Biochemist: The starting design is a 75-residue minibinder: SIEEVERALERAMEEVLESFEPSGSINAALRRLFRRVQRIIERLVSEEESEEFHERLAEAIIEVMRRFERLLRAR

Its target is a Haloferacaceae response regulator of citrate/malate metabolism: MERERDKHGQYSSQITLEDVLDVLSSADTPVLTAKHVADALDCSSESARQKLHQLHEEGRVGKMDVGARAVVWWPAE

This is the structural model for those sequences.
Amino acid sequence: MERERDKHGQYSSQITLEDVLDVLSSADTPVLTAKHVADALDCSSESARQKLHQLHEEGRVGKMDVGARAVVWWPAE
Amino acid sequence: SIEEVERALERAMEEVLESFEPSGSINAALRRLFRRVQRIIERLVSEEESEEFHERLAEAIIEVMRRFERLLRAR
Repeated sequence: MERERDKHGQYSSQITLEDVLDVLSSADTPVLTAKHVADALDCSSESARQKLHQLHEEGRVGKMDVGARAVVWWPAE
Repeated sequence: SIEEVERALERAMEEVLESFEPSGSINAALRRLFRRVQRIIERLVSEEESEEFHERLAEAIIEVMRRFERLLRAR
């Protein structure tokens, strides 16, 4: 899985929806949190959550609430 | 407690694994376990939990799902 980087390996402030889907689809586990996605893409958890929510609105990922404040995500087909 | 949740997660995994037919869809089995996990969370996890608790809970769920998928693929 790969996110487009600038010439110094720094991530931009905006990851893509495809970057997030690639992380979920290539993970060695069926589900991830936004934190795990963010760690994989080297971005903020908020950025990852924004993309995950957008994918969910488009029907491209599923989600499940975990406790009061955590959510796990998986790729929909 | 996290231990009670972890125990319930393992039990749910074993039950779904036992009912899995080799011709069945792995994704369908994963979704069945997800639904059971959701019920466990709703029943056993209180509304006010620490950030450490949520991290441990998320890790437990991820690990159970990883083990479950590995066991399904081994059959």

How does the binder sit?

Structural biologist: Its second and third helices cover the target's Asp28–Leu32 loop and strand residues Met64, Val66 and Trp74. All structures and binding effects here are computed, not measured.

Biochemist: Call the best design so far the baseline. Is binding better, worse or the same with aspartate in place of Glu49 and arginine in place of Glu69?

Structural biologist: Better, by prediction, so both carry forward. Binder Glu69 rests against target Pro30; arginine keeps that contact, adds Thr29 and hydrogen-bonds to the Ala27 and Asp28 backbone. Binder Asp49 only grazes the target's own Arg69. Positive charge plausibly suits the acidic loop, but neither mutation is tested alone.

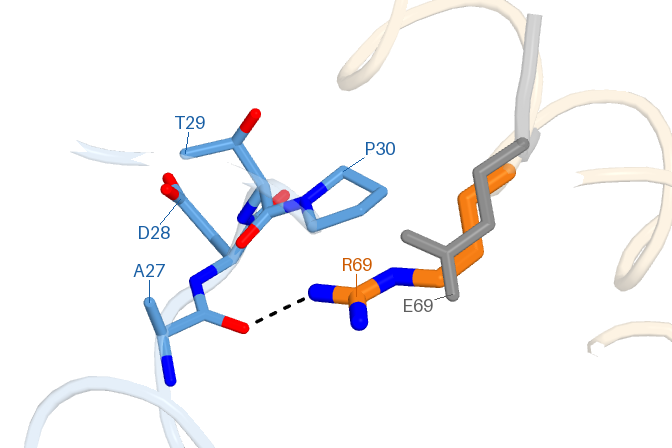
Arginine in place of Glu69, with the old side chain gray, the new orange, and target Ala27–Pro30 blue. Dashes in these pictures mark polar contacts in a single prediction; some don't hold up in repeat predictions, and the text doesn't count them.

Biochemist: Does it lose or gain affinity with proline in place of Glu47 and glycine in place of His54?

Structural biologist: Neither is predicted, so the baseline stays. Binder Glu47's backbone hydrogen bond to target Arg69 disappears, as does the histidine's packing along target Gly67–Arg69. The contacts don't explain why this costs so little.

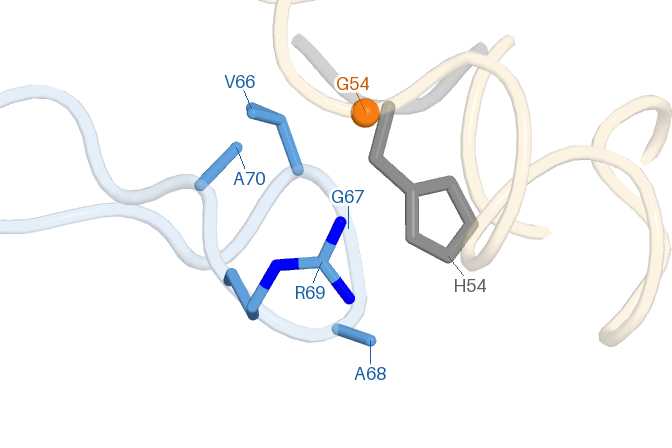
Glycine in place of His54, beside target Val66–Ala70.

Biochemist: Does isoleucine in place of Leu30 make a weaker or stronger partner?

Structural biologist: Apparently neither, as modelled, and leucine stays. These equally sized hydrophobic side chains both lie against target Pro30.

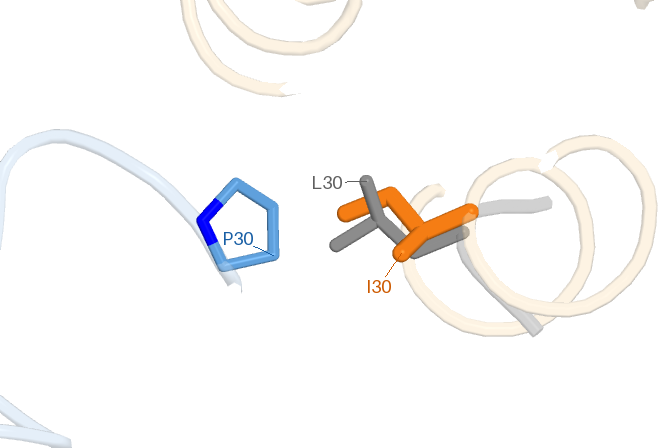
Isoleucine in place of Leu30, beside target Pro30.

Biochemist: Does binding get worse or better with leucine in place of Glu59?

Structural biologist: Most likely neither, the prediction says. The hydrogen bond to target His36 goes, suggesting it contributes little. The baseline keeps glutamate.

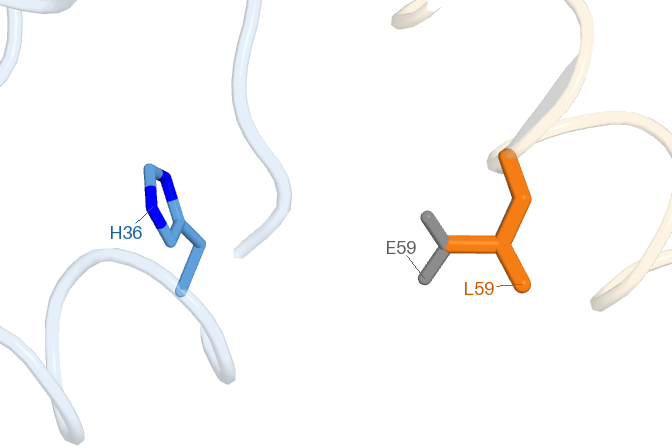
Leucine in place of Glu59, with target His36.

Biochemist: How do asparagine in place of Glu59, isoleucine in place of Met65 and asparagine in place of Arg66 compare with the baseline?

Structural biologist: Predicted binding is far worse, and all are dropped. In the baseline, these positions meet target His36, Pro30 and Asp28, respectively. The variant cannot be placed reliably; losing the Asp28 salt bridge may contribute, but the effects are inseparable.

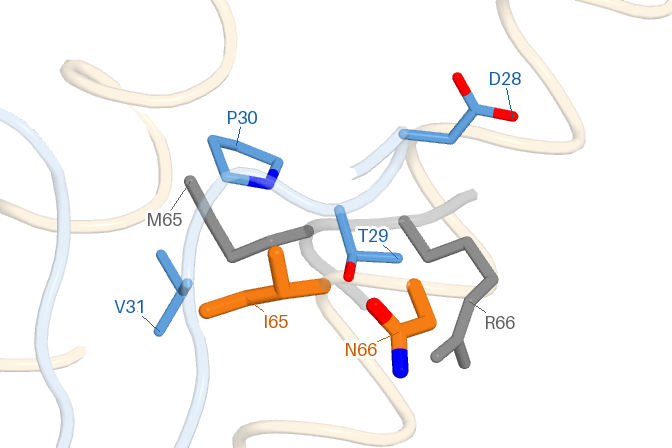
Asparagine in place of Arg66 and isoleucine in place of Met65, with target Asp28–Val31.

Biochemist: Is affinity lost or gained with glutamine in place of Ala58?

Structural biologist: Computed affinity falls, so alanine stays. It sits lightly against target Thr33, Val66, Ala70 and Val72. Glutamine presses on Thr33 and Ala70, while binder His54 loses its hydrogen bond to target Ala68. The longer side chain probably crowds this spot.

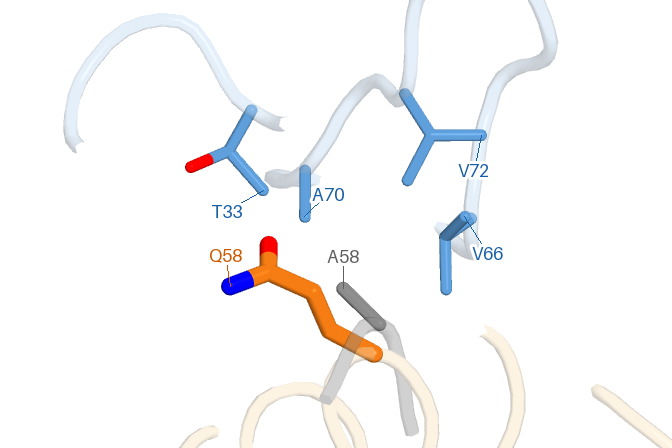
Glutamine in place of Ala58, among target Thr33, Val66, Ala70 and Val72.

Biochemist: Weaker or stronger with leucine in place of Gln38 and tryptophan in place of Ile62?

Structural biologist: Much weaker, it appears from the prediction; neither is kept. Binder Gln38 normally meets target Met64, and the isoleucine meets target Thr29, Val31 and Leu32. Tryptophan may be too bulky, but no dependable arrangement emerges, and either mutation could be responsible.

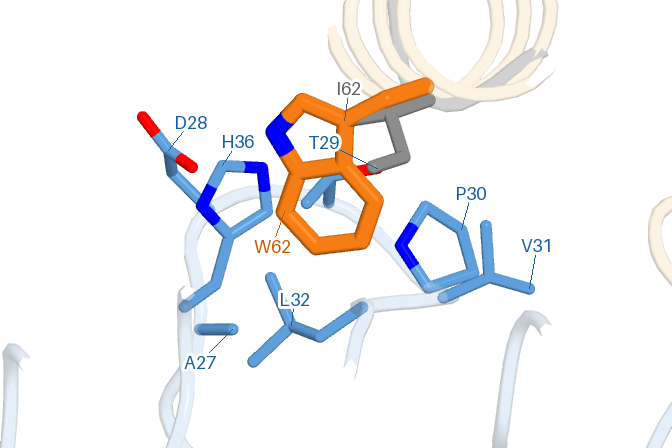
Tryptophan in place of Ile62, overlaid on the earlier pose beside target Ala27–Leu32 and His36.

Biochemist: Does binding worsen or improve with proline in place of the binder's Arg69?

Structural biologist: It is expected to worsen sharply, so arginine stays. Arginine grips target Ala27–Pro30, whereas the variant's placement is uncertain. Proline cannot donate those hydrogen bonds and probably distorts the helix.

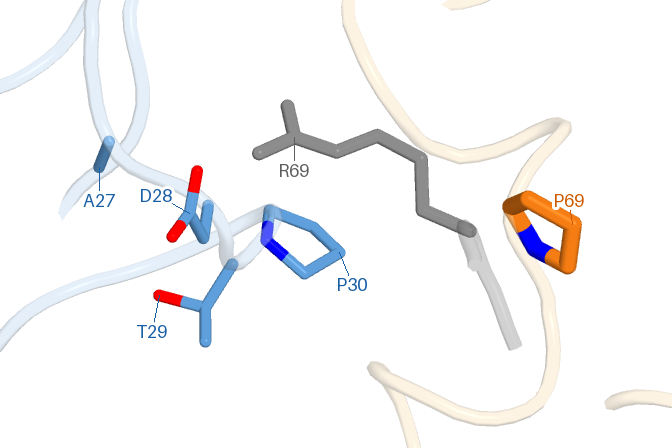
Proline in place of binder Arg69, with target Ala27–Pro30.

Biochemist: Is asparagine in place of Asp49 better, worse or the same?

Structural biologist: About the same in predicted binding, and aspartate stays. This loop position loses a glancing contact with target Arg69, which gains a salt bridge to binder Glu51, perhaps compensating.

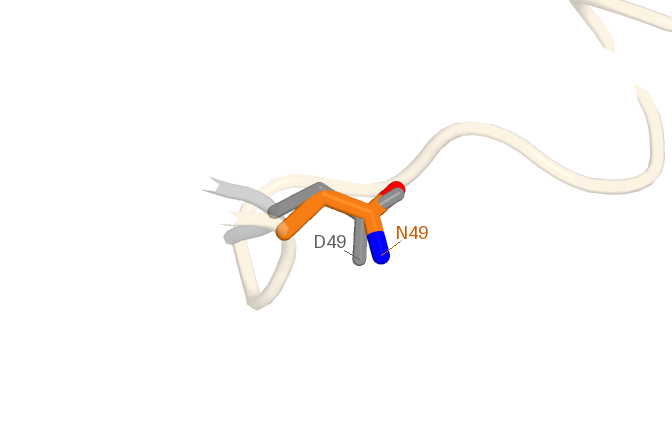
Asparagine in place of Asp49, with no target residue near enough to draw.

Biochemist: What happens to affinity with glutamate in place of Arg66?

Structural biologist: Predicted affinity drops, so arginine remains. Packing against target Thr29 survives, but the salt bridge to Asp28 becomes a pair of neighbouring negative charges, which presumably repel.

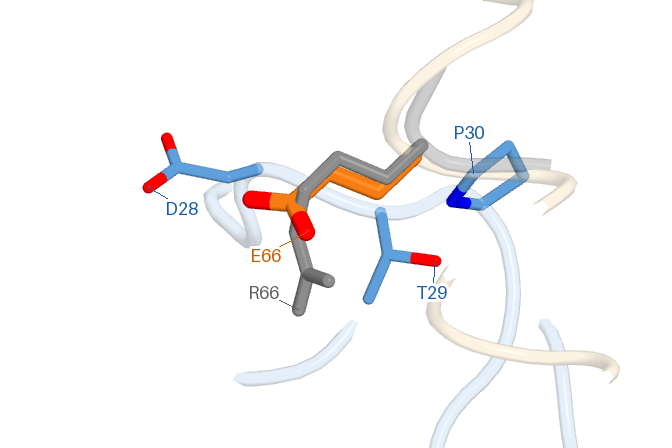
Glutamate in place of Arg66, beside target Asp28–Pro30.

Biochemist: Is the partner weaker or stronger with phenylalanine in place of Leu30, proline in place of Glu55 and methionine in place of Arg66?

Structural biologist: Far weaker, as modelled, and none is retained. The original residues respectively touch target Pro30, skim Ala70 and pair with Asp28. The new contacts are uncertain. Methionine cannot form that salt bridge, proline may disrupt the third helix and phenylalanine adds bulk, but no single cause is isolated.

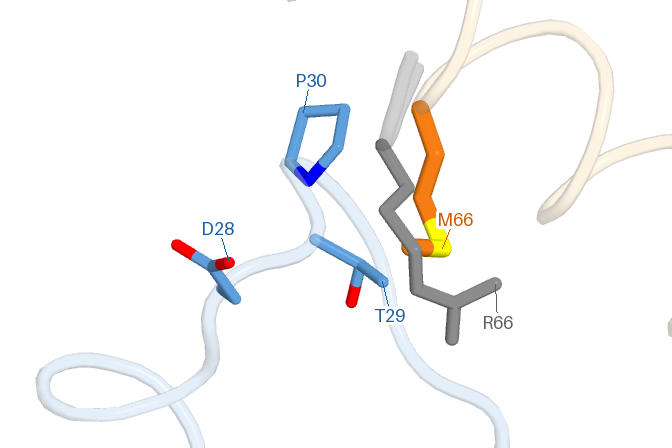
Methionine in place of Arg66, with target Asp28–Pro30.

Biochemist: Does binding get worse or better with arginine in place of Phe34?

Structural biologist: Most likely far better, by prediction, and this becomes the baseline. Arginine keeps phenylalanine's contacts with target Met64 and Trp74 but loses Val31. Meanwhile, binder Asn27 and Arg31 reach target Glu77, Arg31 through a salt bridge. The benefit may therefore come partly through these neighbours, with added positive charge suiting the nearby glutamate.

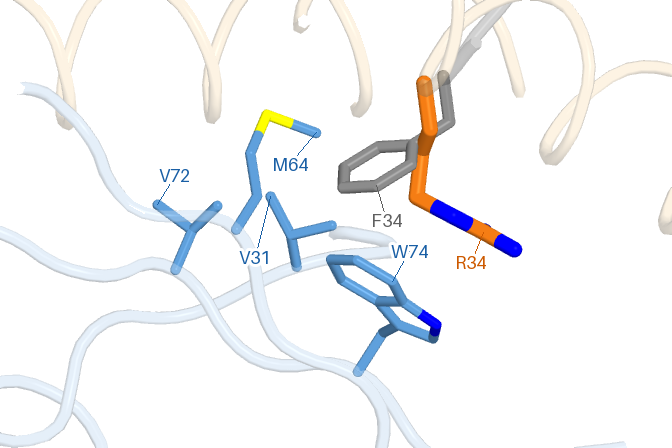
Arginine in place of Phe34, among target Val31, Met64, Val72 and Trp74.

Biochemist: Better, worse or the same with valine in place of Ile41, glutamate in place of Asp49 and valine in place of Ile62?

Structural biologist: Computed binding is about the same, so the baseline holds. Binder position 41 loosens against target Met64 and Val66, while 49 still brushes target Arg69. Binder Val62 loses target Leu32 but gains a backbone hydrogen bond to Thr29. These shifts may cancel.

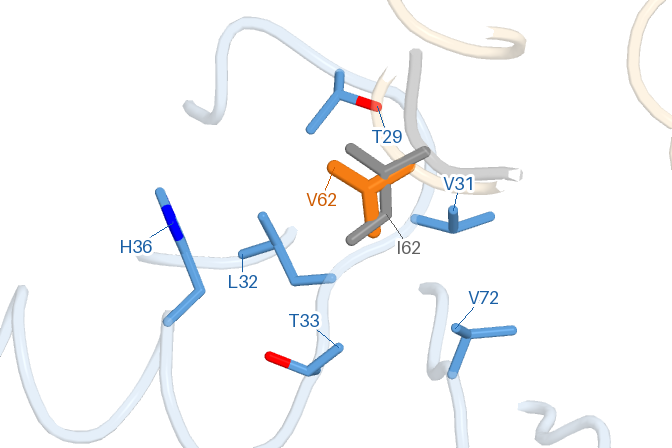
Valine in place of Ile62, near target Thr29, Val31 and Leu32.

Biochemist: Is affinity lost or gained with valine in place of Ile41, alanine in place of Leu57 and valine in place of Ile62?

Structural biologist: It gains predicted affinity, and all three carry forward. Binder position 57 largely withdraws from target Val66, while binder Val41 keeps that contact and Val45 and Ala58 join it. Binder Val62 trades target Leu32 for His36, and binder positions 62 and 66 gain backbone hydrogen bonds to target Thr29. Smaller side chains may let the helices settle closer. Comparison with the previous step points toward Ala57, although position 49 also differs.

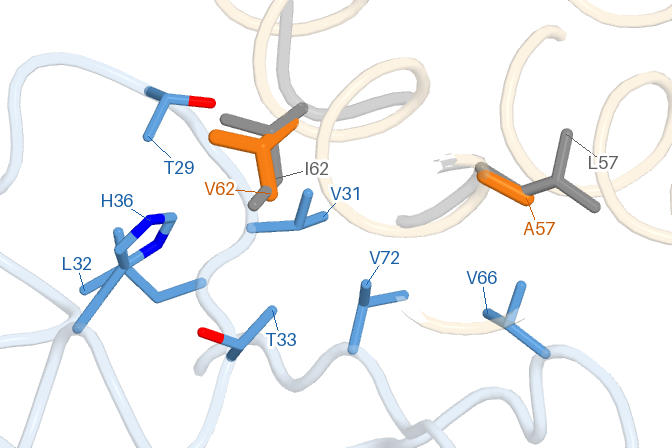
Valine in place of Ile62 and alanine in place of Leu57, near target Thr29, Val31, His36 and Val66.

Biochemist: Do proline in place of Glu55 and histidine in place of Ile61 make a weaker or stronger partner?

Structural biologist: Much weaker in the prediction, so both are dropped. Binder position 61 shifts from target Val66 to Met64 and Val72, while 55 remains marginal near target Ala70. A polar ring may suit this hydrophobic patch poorly, and proline may strain the helix.

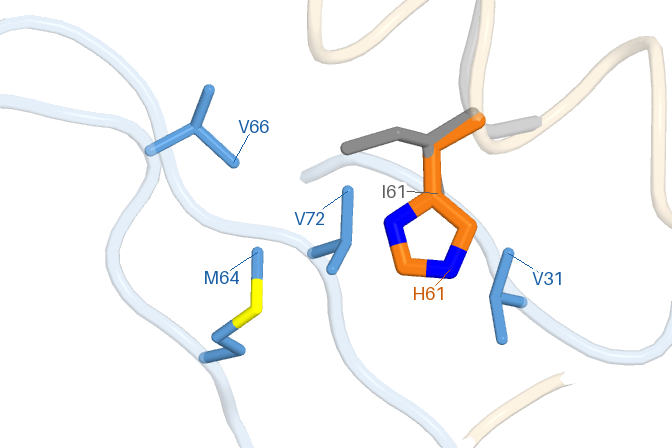
Histidine in place of Ile61, among target Val31, Met64, Val66 and Val72.

Biochemist: Does binding worsen or improve with glutamine in place of Val62?

Structural biologist: Most likely neither, as computed, so valine stays. Glutamine keeps target Thr29 and Val31, adds Leu32 and hydrogen-bonds to Thr33's backbone. Lost hydrogen bonds to target Thr29 and His36 may offset that.

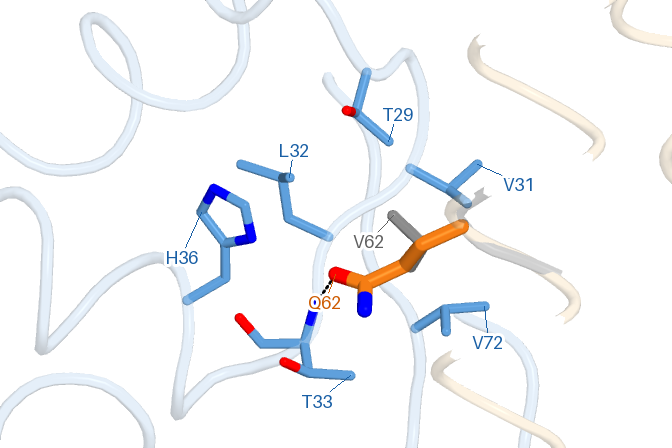
Glutamine in place of Val62, near target Thr29, Val31, Leu32 and Thr33.

Biochemist: Which design is best overall?

Structural biologist: The one carrying Arg34, Val41, Asp49, Ala57, Val62 and Arg69, predicted to bind far better than the start: SIEEVERALERAMEEVLESFEPSGSINAALRRLRRRVQRIVERLVSEEDSEEFHERAAEAIVEVMRRFRRLLRAR

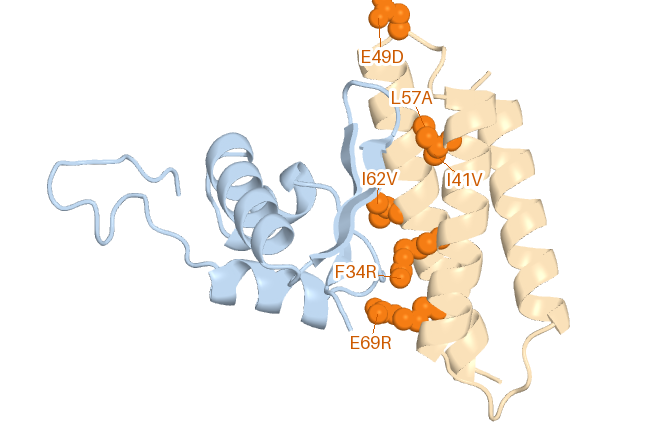
The final complex, with the target pale blue, the binder pale orange and side chains differing from the start as orange spheres.

Biochemist: What does this target want from a binder?

Structural biologist: The predictions favor positive charges flanking a compact hydrophobic centre. Binder Arg66 and Arg69 hold the target's Ala27–Pro30 loop, binder Arg31 pairs with target Glu77, and binder Arg34 lies against target Trp74. Binder Val41, Val45, Ala58 and Ile61 surround target Val66, while binder Leu30 and Met65 cover target Pro30. Binder position 62 accommodates isoleucine, valine or glutamine.

They disfavor negative charge at binder position 66, glutamine's bulk at 58 and proline in the third helix. Histidine at 61 and tryptophan at 62 are also suspect, though each appears only alongside another mutation.